Student: The target is a hemerythrin-like domain-containing protein from Chitinophagaceae: MKPQTPIKRHPAIVSFSKDHHFGLLLVWKIRQGLQNAIQADRISHYVLYFFKEDLEKHFKDEEQLLFSKLPAGDPLRKQAEADHQTIYKLIAAIEKAKTDTRLLSQLADALEQHIRFEERELFNHLQNNFSSEDLEITAGRYPTRSETLEEKWKDTFWVIKK

The starting nanobody, numbered sequentially: EVQLQASGGGLVQPGGSLRLSCAASGITVSDSIMSWYRQAPGKQREVVATIFIDGTIGYQDSVEGRFTISRDMAKNTVYLQMNSLKPEDTAVYFCNAESYEDLAVDYWGQGTQVTVSS

Computed backbone of the complex, before any changes:
């Protein structure tokens, strides 16, 4: 087996990648709730909370700080923006139909696919299209949102012991 | 350079136990999403257990209560304790890591064979 060499993320992009780990954790929590037949509205309330408190800001910052740096016709920019719109629409649909488990499953799939696309395709593309100096300006403008902050959510439906 | 060395597989009788180890270098296990996957002949690789960077642990339904994933920070190693083994647990087991700072590439260990037969 060949030794695997880590891809070194530019510091300007690393914080976005750190946010993505919590996005993947959200995906897991949704799927865990669905698999364990947790009442769908409990899952939906957490999804809406997470979107409002974290994911929406993350998406807006990507749009303003990263996607906007690429030409409007760039195929990867177009894909990233389309993915965000799909997720916004799913969030709106979940808000109107909190008991619909199919919407929750669709959101988990869309979010995971989008995160993987950004990490594996878009972020490399950004690093190839901008100088280190251009990316450093972006890093200085991205707010630090530490994922070590205490989460105020009480209904931890994903915890195995209950 | 990232290396994940999985070991501890073997042949056991139904009801037996095995402990798989995944020793990591080039990454820190507490700063990564660490998973065990398995692949039975003719089937797709499937996740068995995951431990997230915040310590949240998830299991596949078929192994919950029988398998335990854990980390040893001092040894930079992830374990899968497999108890009450069944013939359907027969598979090649793989260790996987996703680094906190970079999700572009998954890191995979070599597989270790687990065979449960009478």

Tutor: Every structure and outcome here is computed, and none has been measured in a laboratory.

Student: The first candidate changes the binder's Ile33 to Pro in CDR1 and Phe52 to Gln in CDR2. What do they replace?

Tutor: Ile33 rests against target His21, and Phe52 against target Leu25 and Trp28. Computed binding goes down sharply, and no reliable pose emerges. Proline may distort the backbone, or polar glutamine may suit that hydrophobic patch poorly.

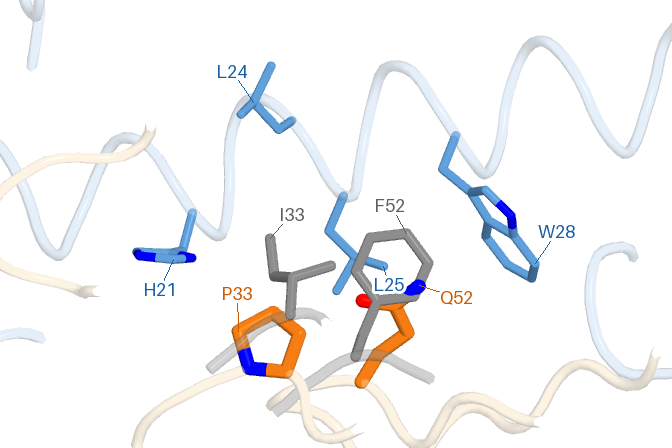
Ile33 to Pro and Phe52 to Gln near target His21, Leu25 and Trp28, with old side chains gray, new ones orange and target residues blue. The close-ups each come from a single predicted structure, whose polar contacts are dashed; only those that persist from model to model count as bonds in the text.

Student: What about Gly58 to Ser in CDR2, with Tyr100 to Arg in CDR3?

Tutor: Gly58 grazes target Trp28. Tyr100 lies against target Lys18 and His21, hydrogen-bonding to the latter through its backbone. The pair is predicted to be very harmful, leaving the binder's placement uncertain. Arginine might repel Lys18, though serine could also contribute.

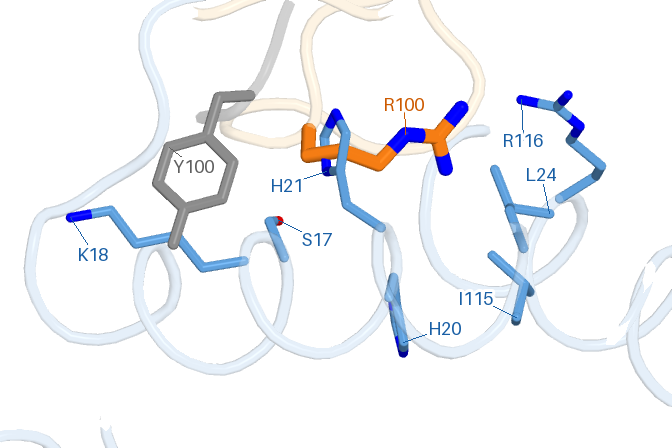
Tyr100 to Arg, overlaid on the earlier pose, near target Lys18 and His21.

Student: And Asp54 to Glu in CDR2, with Asp102 to Asn in CDR3?

Tutor: Asp54 brushes target Leu25. Asp102 touches target Ile7 and salt-bridges to Arg9, but sits near the target's negative Glu119. Computed binding goes up, making this the working design. Asn102 hydrogen-bonds to Arg9 and the Ile7 backbone, while Glu54 makes only glancing contacts. Neutral asparagine plausibly keeps polar partners without the repulsion, though neither mutation is isolated.

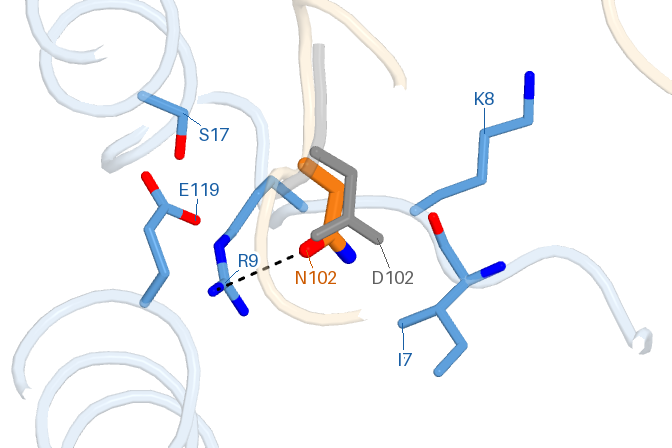
Asp102 to Asn among target Ile7, Arg9 and Glu119.

Student: Suppose Asn102 to Asp comes with Ala104 to Gly, also in CDR3?

Tutor: Asn102 has those hydrogen bonds; Ala104 touches target Glu119 and bonds through its backbone to Arg120. This is predicted to be harmful. Asp102 regains the salt bridge but loses the Ile7 bond and faces Glu119 again, while Gly104 makes little contact. Renewed repulsion is a possible cause.

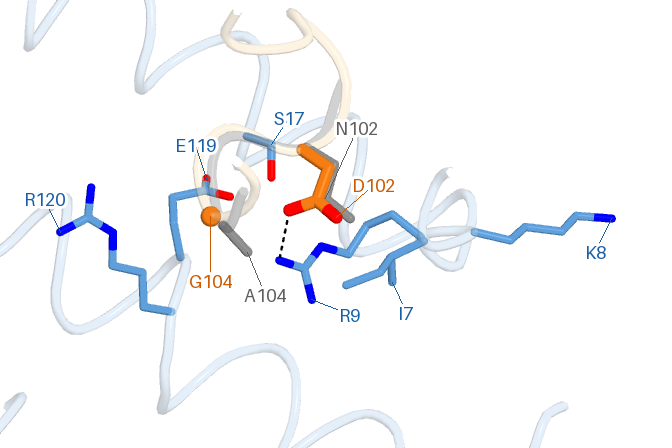
Asn102 to Asp and Ala104 to Gly near target Arg9, Glu119 and Arg120.

Student: How about Gly26 to Thr in CDR1 and Tyr107 to Thr in CDR3?

Tutor: Gly26 has no lasting target contact, whereas Tyr107 lies on target Gln4 and Pro6. Down goes computed binding. Neither threonine holds a contact, suggesting that the target's N-terminal loop benefits from the broad ring.

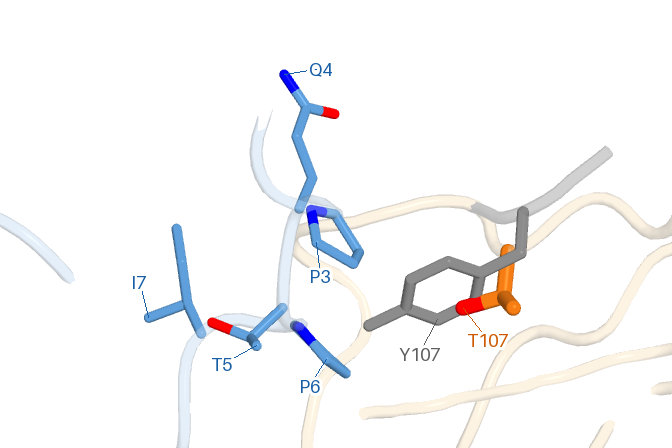
Tyr107 to Thr beside target Gln4 and Pro6.

Student: What happens with Thr56 to Ile in CDR2 and Glu101 to Tyr in CDR3?

Tutor: Thr56 sits against target Leu25 and Trp28. Glu101 touches target Val14 and salt-bridges to Lys18. Together the mutations are predicted to be strongly harmful. Ile56 keeps both neighbors, while Tyr101 merely leans on Lys18. The lost charge pair could matter, but so could isoleucine.

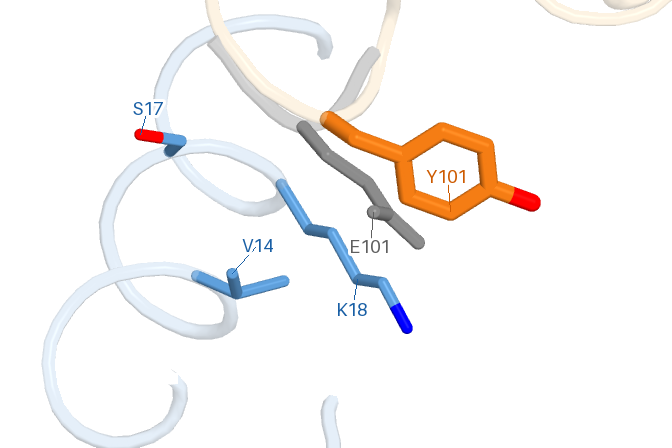
Glu101 to Tyr near target Val14 and Lys18.

Student: And the candidate with Ile33 to Met and Tyr100 to Val?

Tutor: Ile33 meets target His21, and Tyr100 now covers target Lys18, His21 and Phe22. Computed binding goes up, and both mutations join the working design. Met33 and Val100 each touch His21, and Val100 forms a backbone-to-backbone hydrogen bond with Lys18. Perhaps the smaller side chain lets CDR3 settle closer, though methionine may share the credit. Binder Glu101 loses its salt bridge, so that pairing looks dispensable.

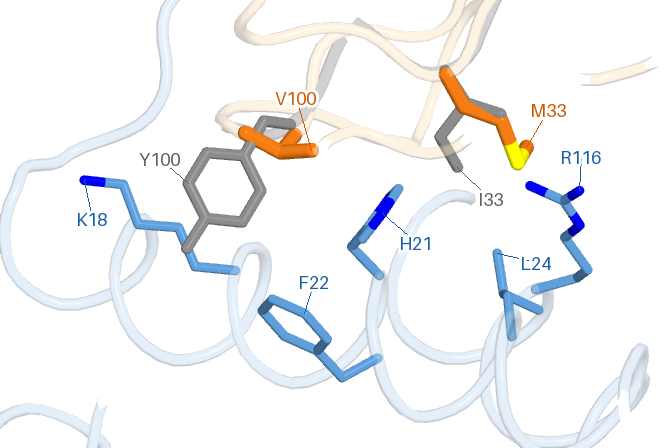
Tyr100 to Val and Ile33 to Met around target Lys18, His21 and Phe22.

Student: What does Thr56 to Ile do alone?

Tutor: Threonine's neighbors are still target Leu25 and Trp28. Computed binding goes down steeply. Isoleucine touches both, but binder Ile53 loses its backbone bond to target His21 and its contact with Phe22. The extra bulk may displace CDR2. This mutation could also account for the earlier drop alongside Tyr101.

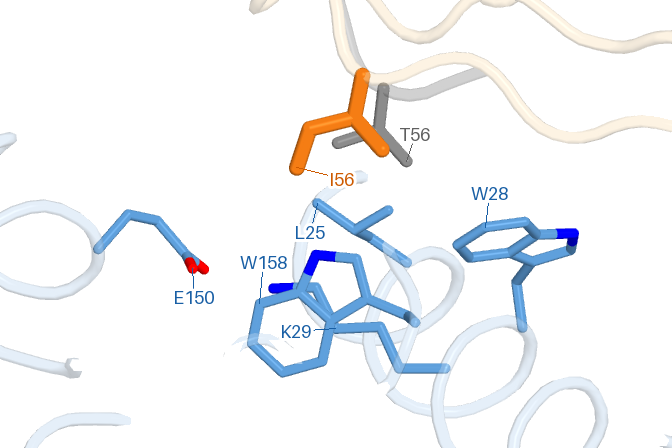
Thr56 to Ile against target Leu25 and Trp28.

Student: What about Ile57 to Phe in CDR2, with Ala104 to Gly?

Tutor: Ile57 skims target Trp28, and Ala104 now rests on target Arg120. The pair is predicted to be harmless, with no clear gain, so the working design stays. Phe57 remains peripheral, and Gly104 gains a backbone hydrogen bond to target Glu119. Binder Ile53 loses target Phe22, perhaps offsetting that gain.

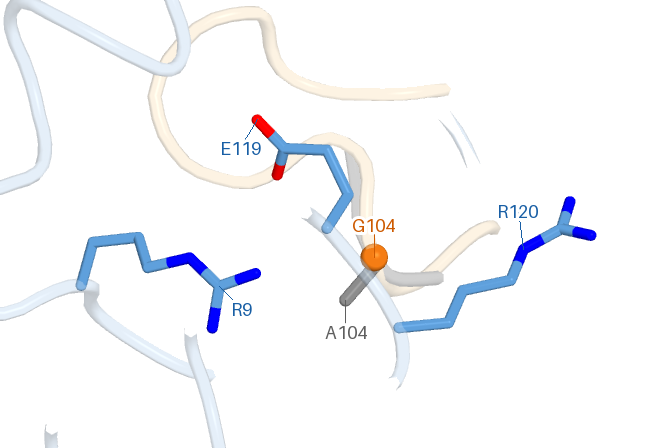
Ala104 to Gly beside target Glu119 and Arg120.

Student: And Ala104 to Leu?

Tutor: Starting from that same alanine against target Arg120, the mutation is predicted to be severely harmful. No dependable pose remains. There is probably too little room for leucine beside the target helix.

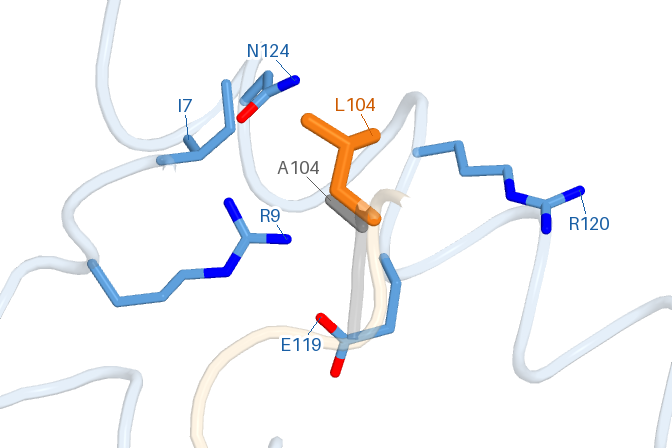
Ala104 to Leu near target Arg9, Glu119 and Arg120.

Student: How does Tyr59 to Asn in CDR2 fare with Ala104 to Gly?

Tutor: Tyr59 has no consistent target contact; Ala104 still touches target Arg120. Computed binding goes up, and the working design takes both. Gly104 again bonds to target Glu119, while Asn59 stays off the interface. Glycine may allow a closer approach, but its earlier pairings bring no gain, so it cannot take sole credit.

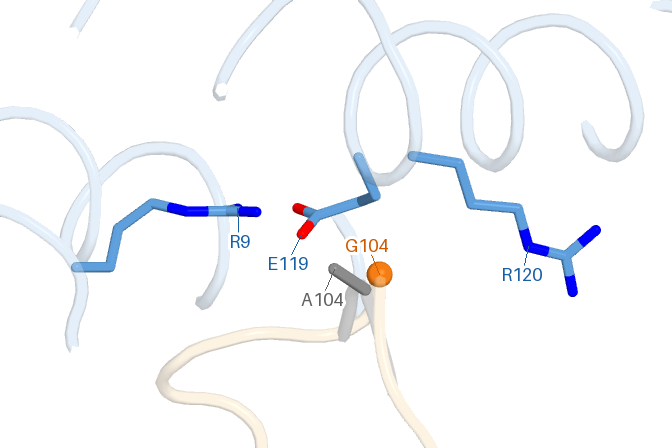
Ala104 to Gly near target Arg9, Glu119 and Arg120.

Student: Consider Thr56 to Ala with Leu103 to Phe in CDR3.

Tutor: Thr56 contacts target Leu25 and Trp28. Leu103 nestles among target His20, His21 and Glu119, with backbone bonds to Arg116 and Glu119. The prediction is that this is very harmful. Ala56 loses Trp28 and scarcely reaches Leu25. Phe103 keeps leucine's packing partners and adds target Leu24, but loses both bonds. Alanine may be too small, phenylalanine too large, or both.

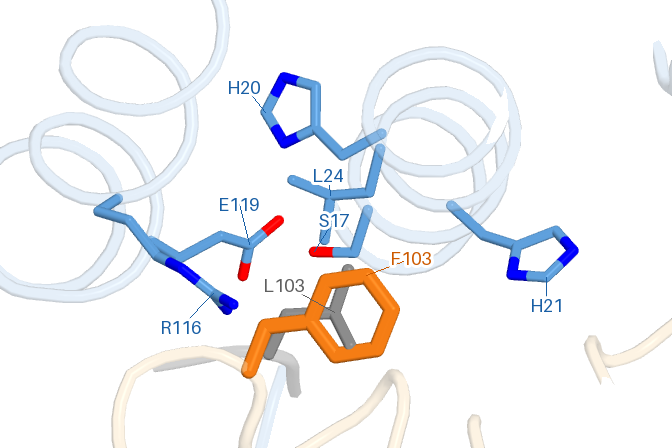
Leu103 to Phe among target His20, His21, Leu24 and Glu119.

Student: What about Ile57 to Phe by itself?

Tutor: Ile57 makes only a faint contact with target Trp28. Computed binding goes up, so Phe57 enters the working design. Its contact is equally faint, leaving the gain unexplained. Its earlier pairing with Gly104, when the binder still has Tyr59, shows no gain, so context may matter.

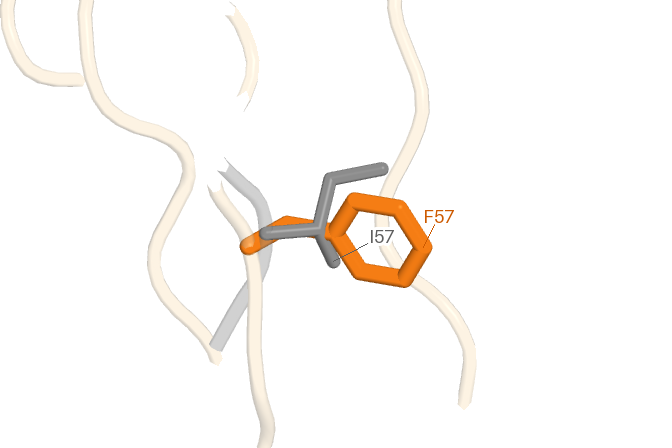
Ile57 to Phe, with no target residue close enough to draw.

Student: And Leu103 to Arg with Tyr107 to Gly?

Tutor: Leu103 fits against target His20, His21 and Glu119. Tyr107 touches target Gln4 and hydrogen-bonds to the Ile7 backbone. Computed binding goes down a long way. The binder adopts another pose, with Arg103 salt-bridging to target Glu150 and Gly107 making no stable contact. Removing two likely anchors may undo the original arrangement.

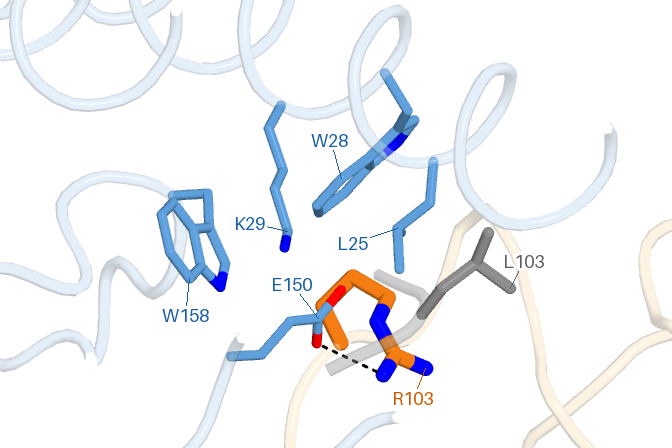
Leu103 to Arg, with the old binder overlaid on the new pose, near target Leu25, Trp28 and Glu150.

Student: What about Asn102 to Lys with Tyr107 to Gln?

Tutor: Asn102 bonds to target Arg9 and the Ile7 backbone, and Tyr107 holds Gln4 and Ile7. This candidate is predicted to be highly harmful. The pose shifts, both new residues settle against target Pro6, and binder Val2 loses its backbone bond to Gln4. Lysine may be repelled by Arg9, and glutamine lacks tyrosine's flat surface.

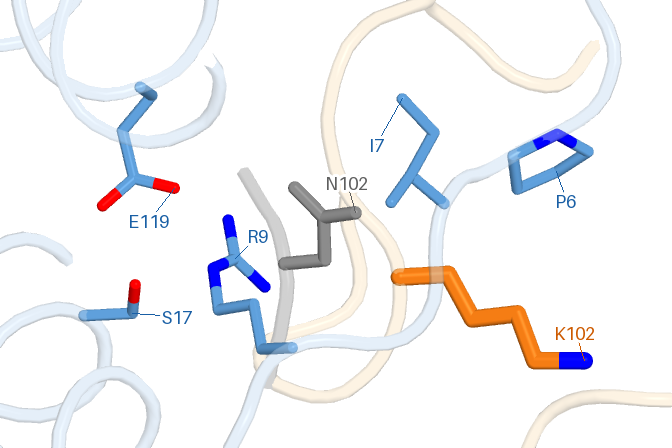
Asn102 to Lys near target Pro6, Ile7 and Arg9.

Student: Which design is best overall?

Tutor: The working design carrying Met33, Glu54, Phe57, Asn59, Val100, Asn102 and Gly104. Its computed binding is far above the start, with a confidently predicted interface: EVQLQASGGGLVQPGGSLRLSCAASGITVSDSMMSWYRQAPGKQREVVATIFIEGTFGNQDSVEGRFTISRDMAKNTVYLQMNSLKPEDTAVYFCNAESVENLGVDYWGQGTQVTVSS

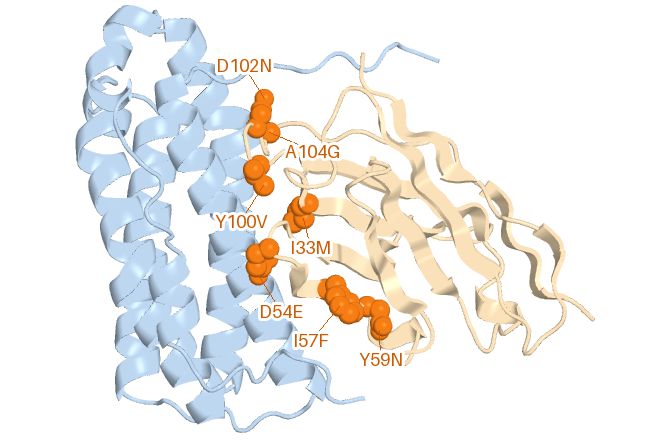
The final complex, with the target pale blue, the binder pale orange and mutated side chains as orange spheres.

Student: So what does this target want from a binder?

Tutor: The predictions favor a closely fitted CDR3, although paired mutations leave individual contributions uncertain. That means compact Val100 by target Lys18 and His21, neutral, hydrogen-bonding Asn102 by Ile7 and Arg9, and aliphatic Leu103 against His20, His21 and Glu119. Position 104 should stay tiny, and Tyr107 should keep its ring against the target's N-terminal loop, where framework residues Val2 and Trp108 also bond to Gln4.

In CDR2, they favor aromatic Phe52 and modestly sized Thr56 over target Leu25 and Trp28, with the Ile53 backbone bonded to His21. Avoid leucine at 104 and isoleucine at 56, each predicted to be very harmful alone. Be wary of charge at 102, arginine at 100, phenylalanine or arginine at 103, and losing the rings at 52 or 107.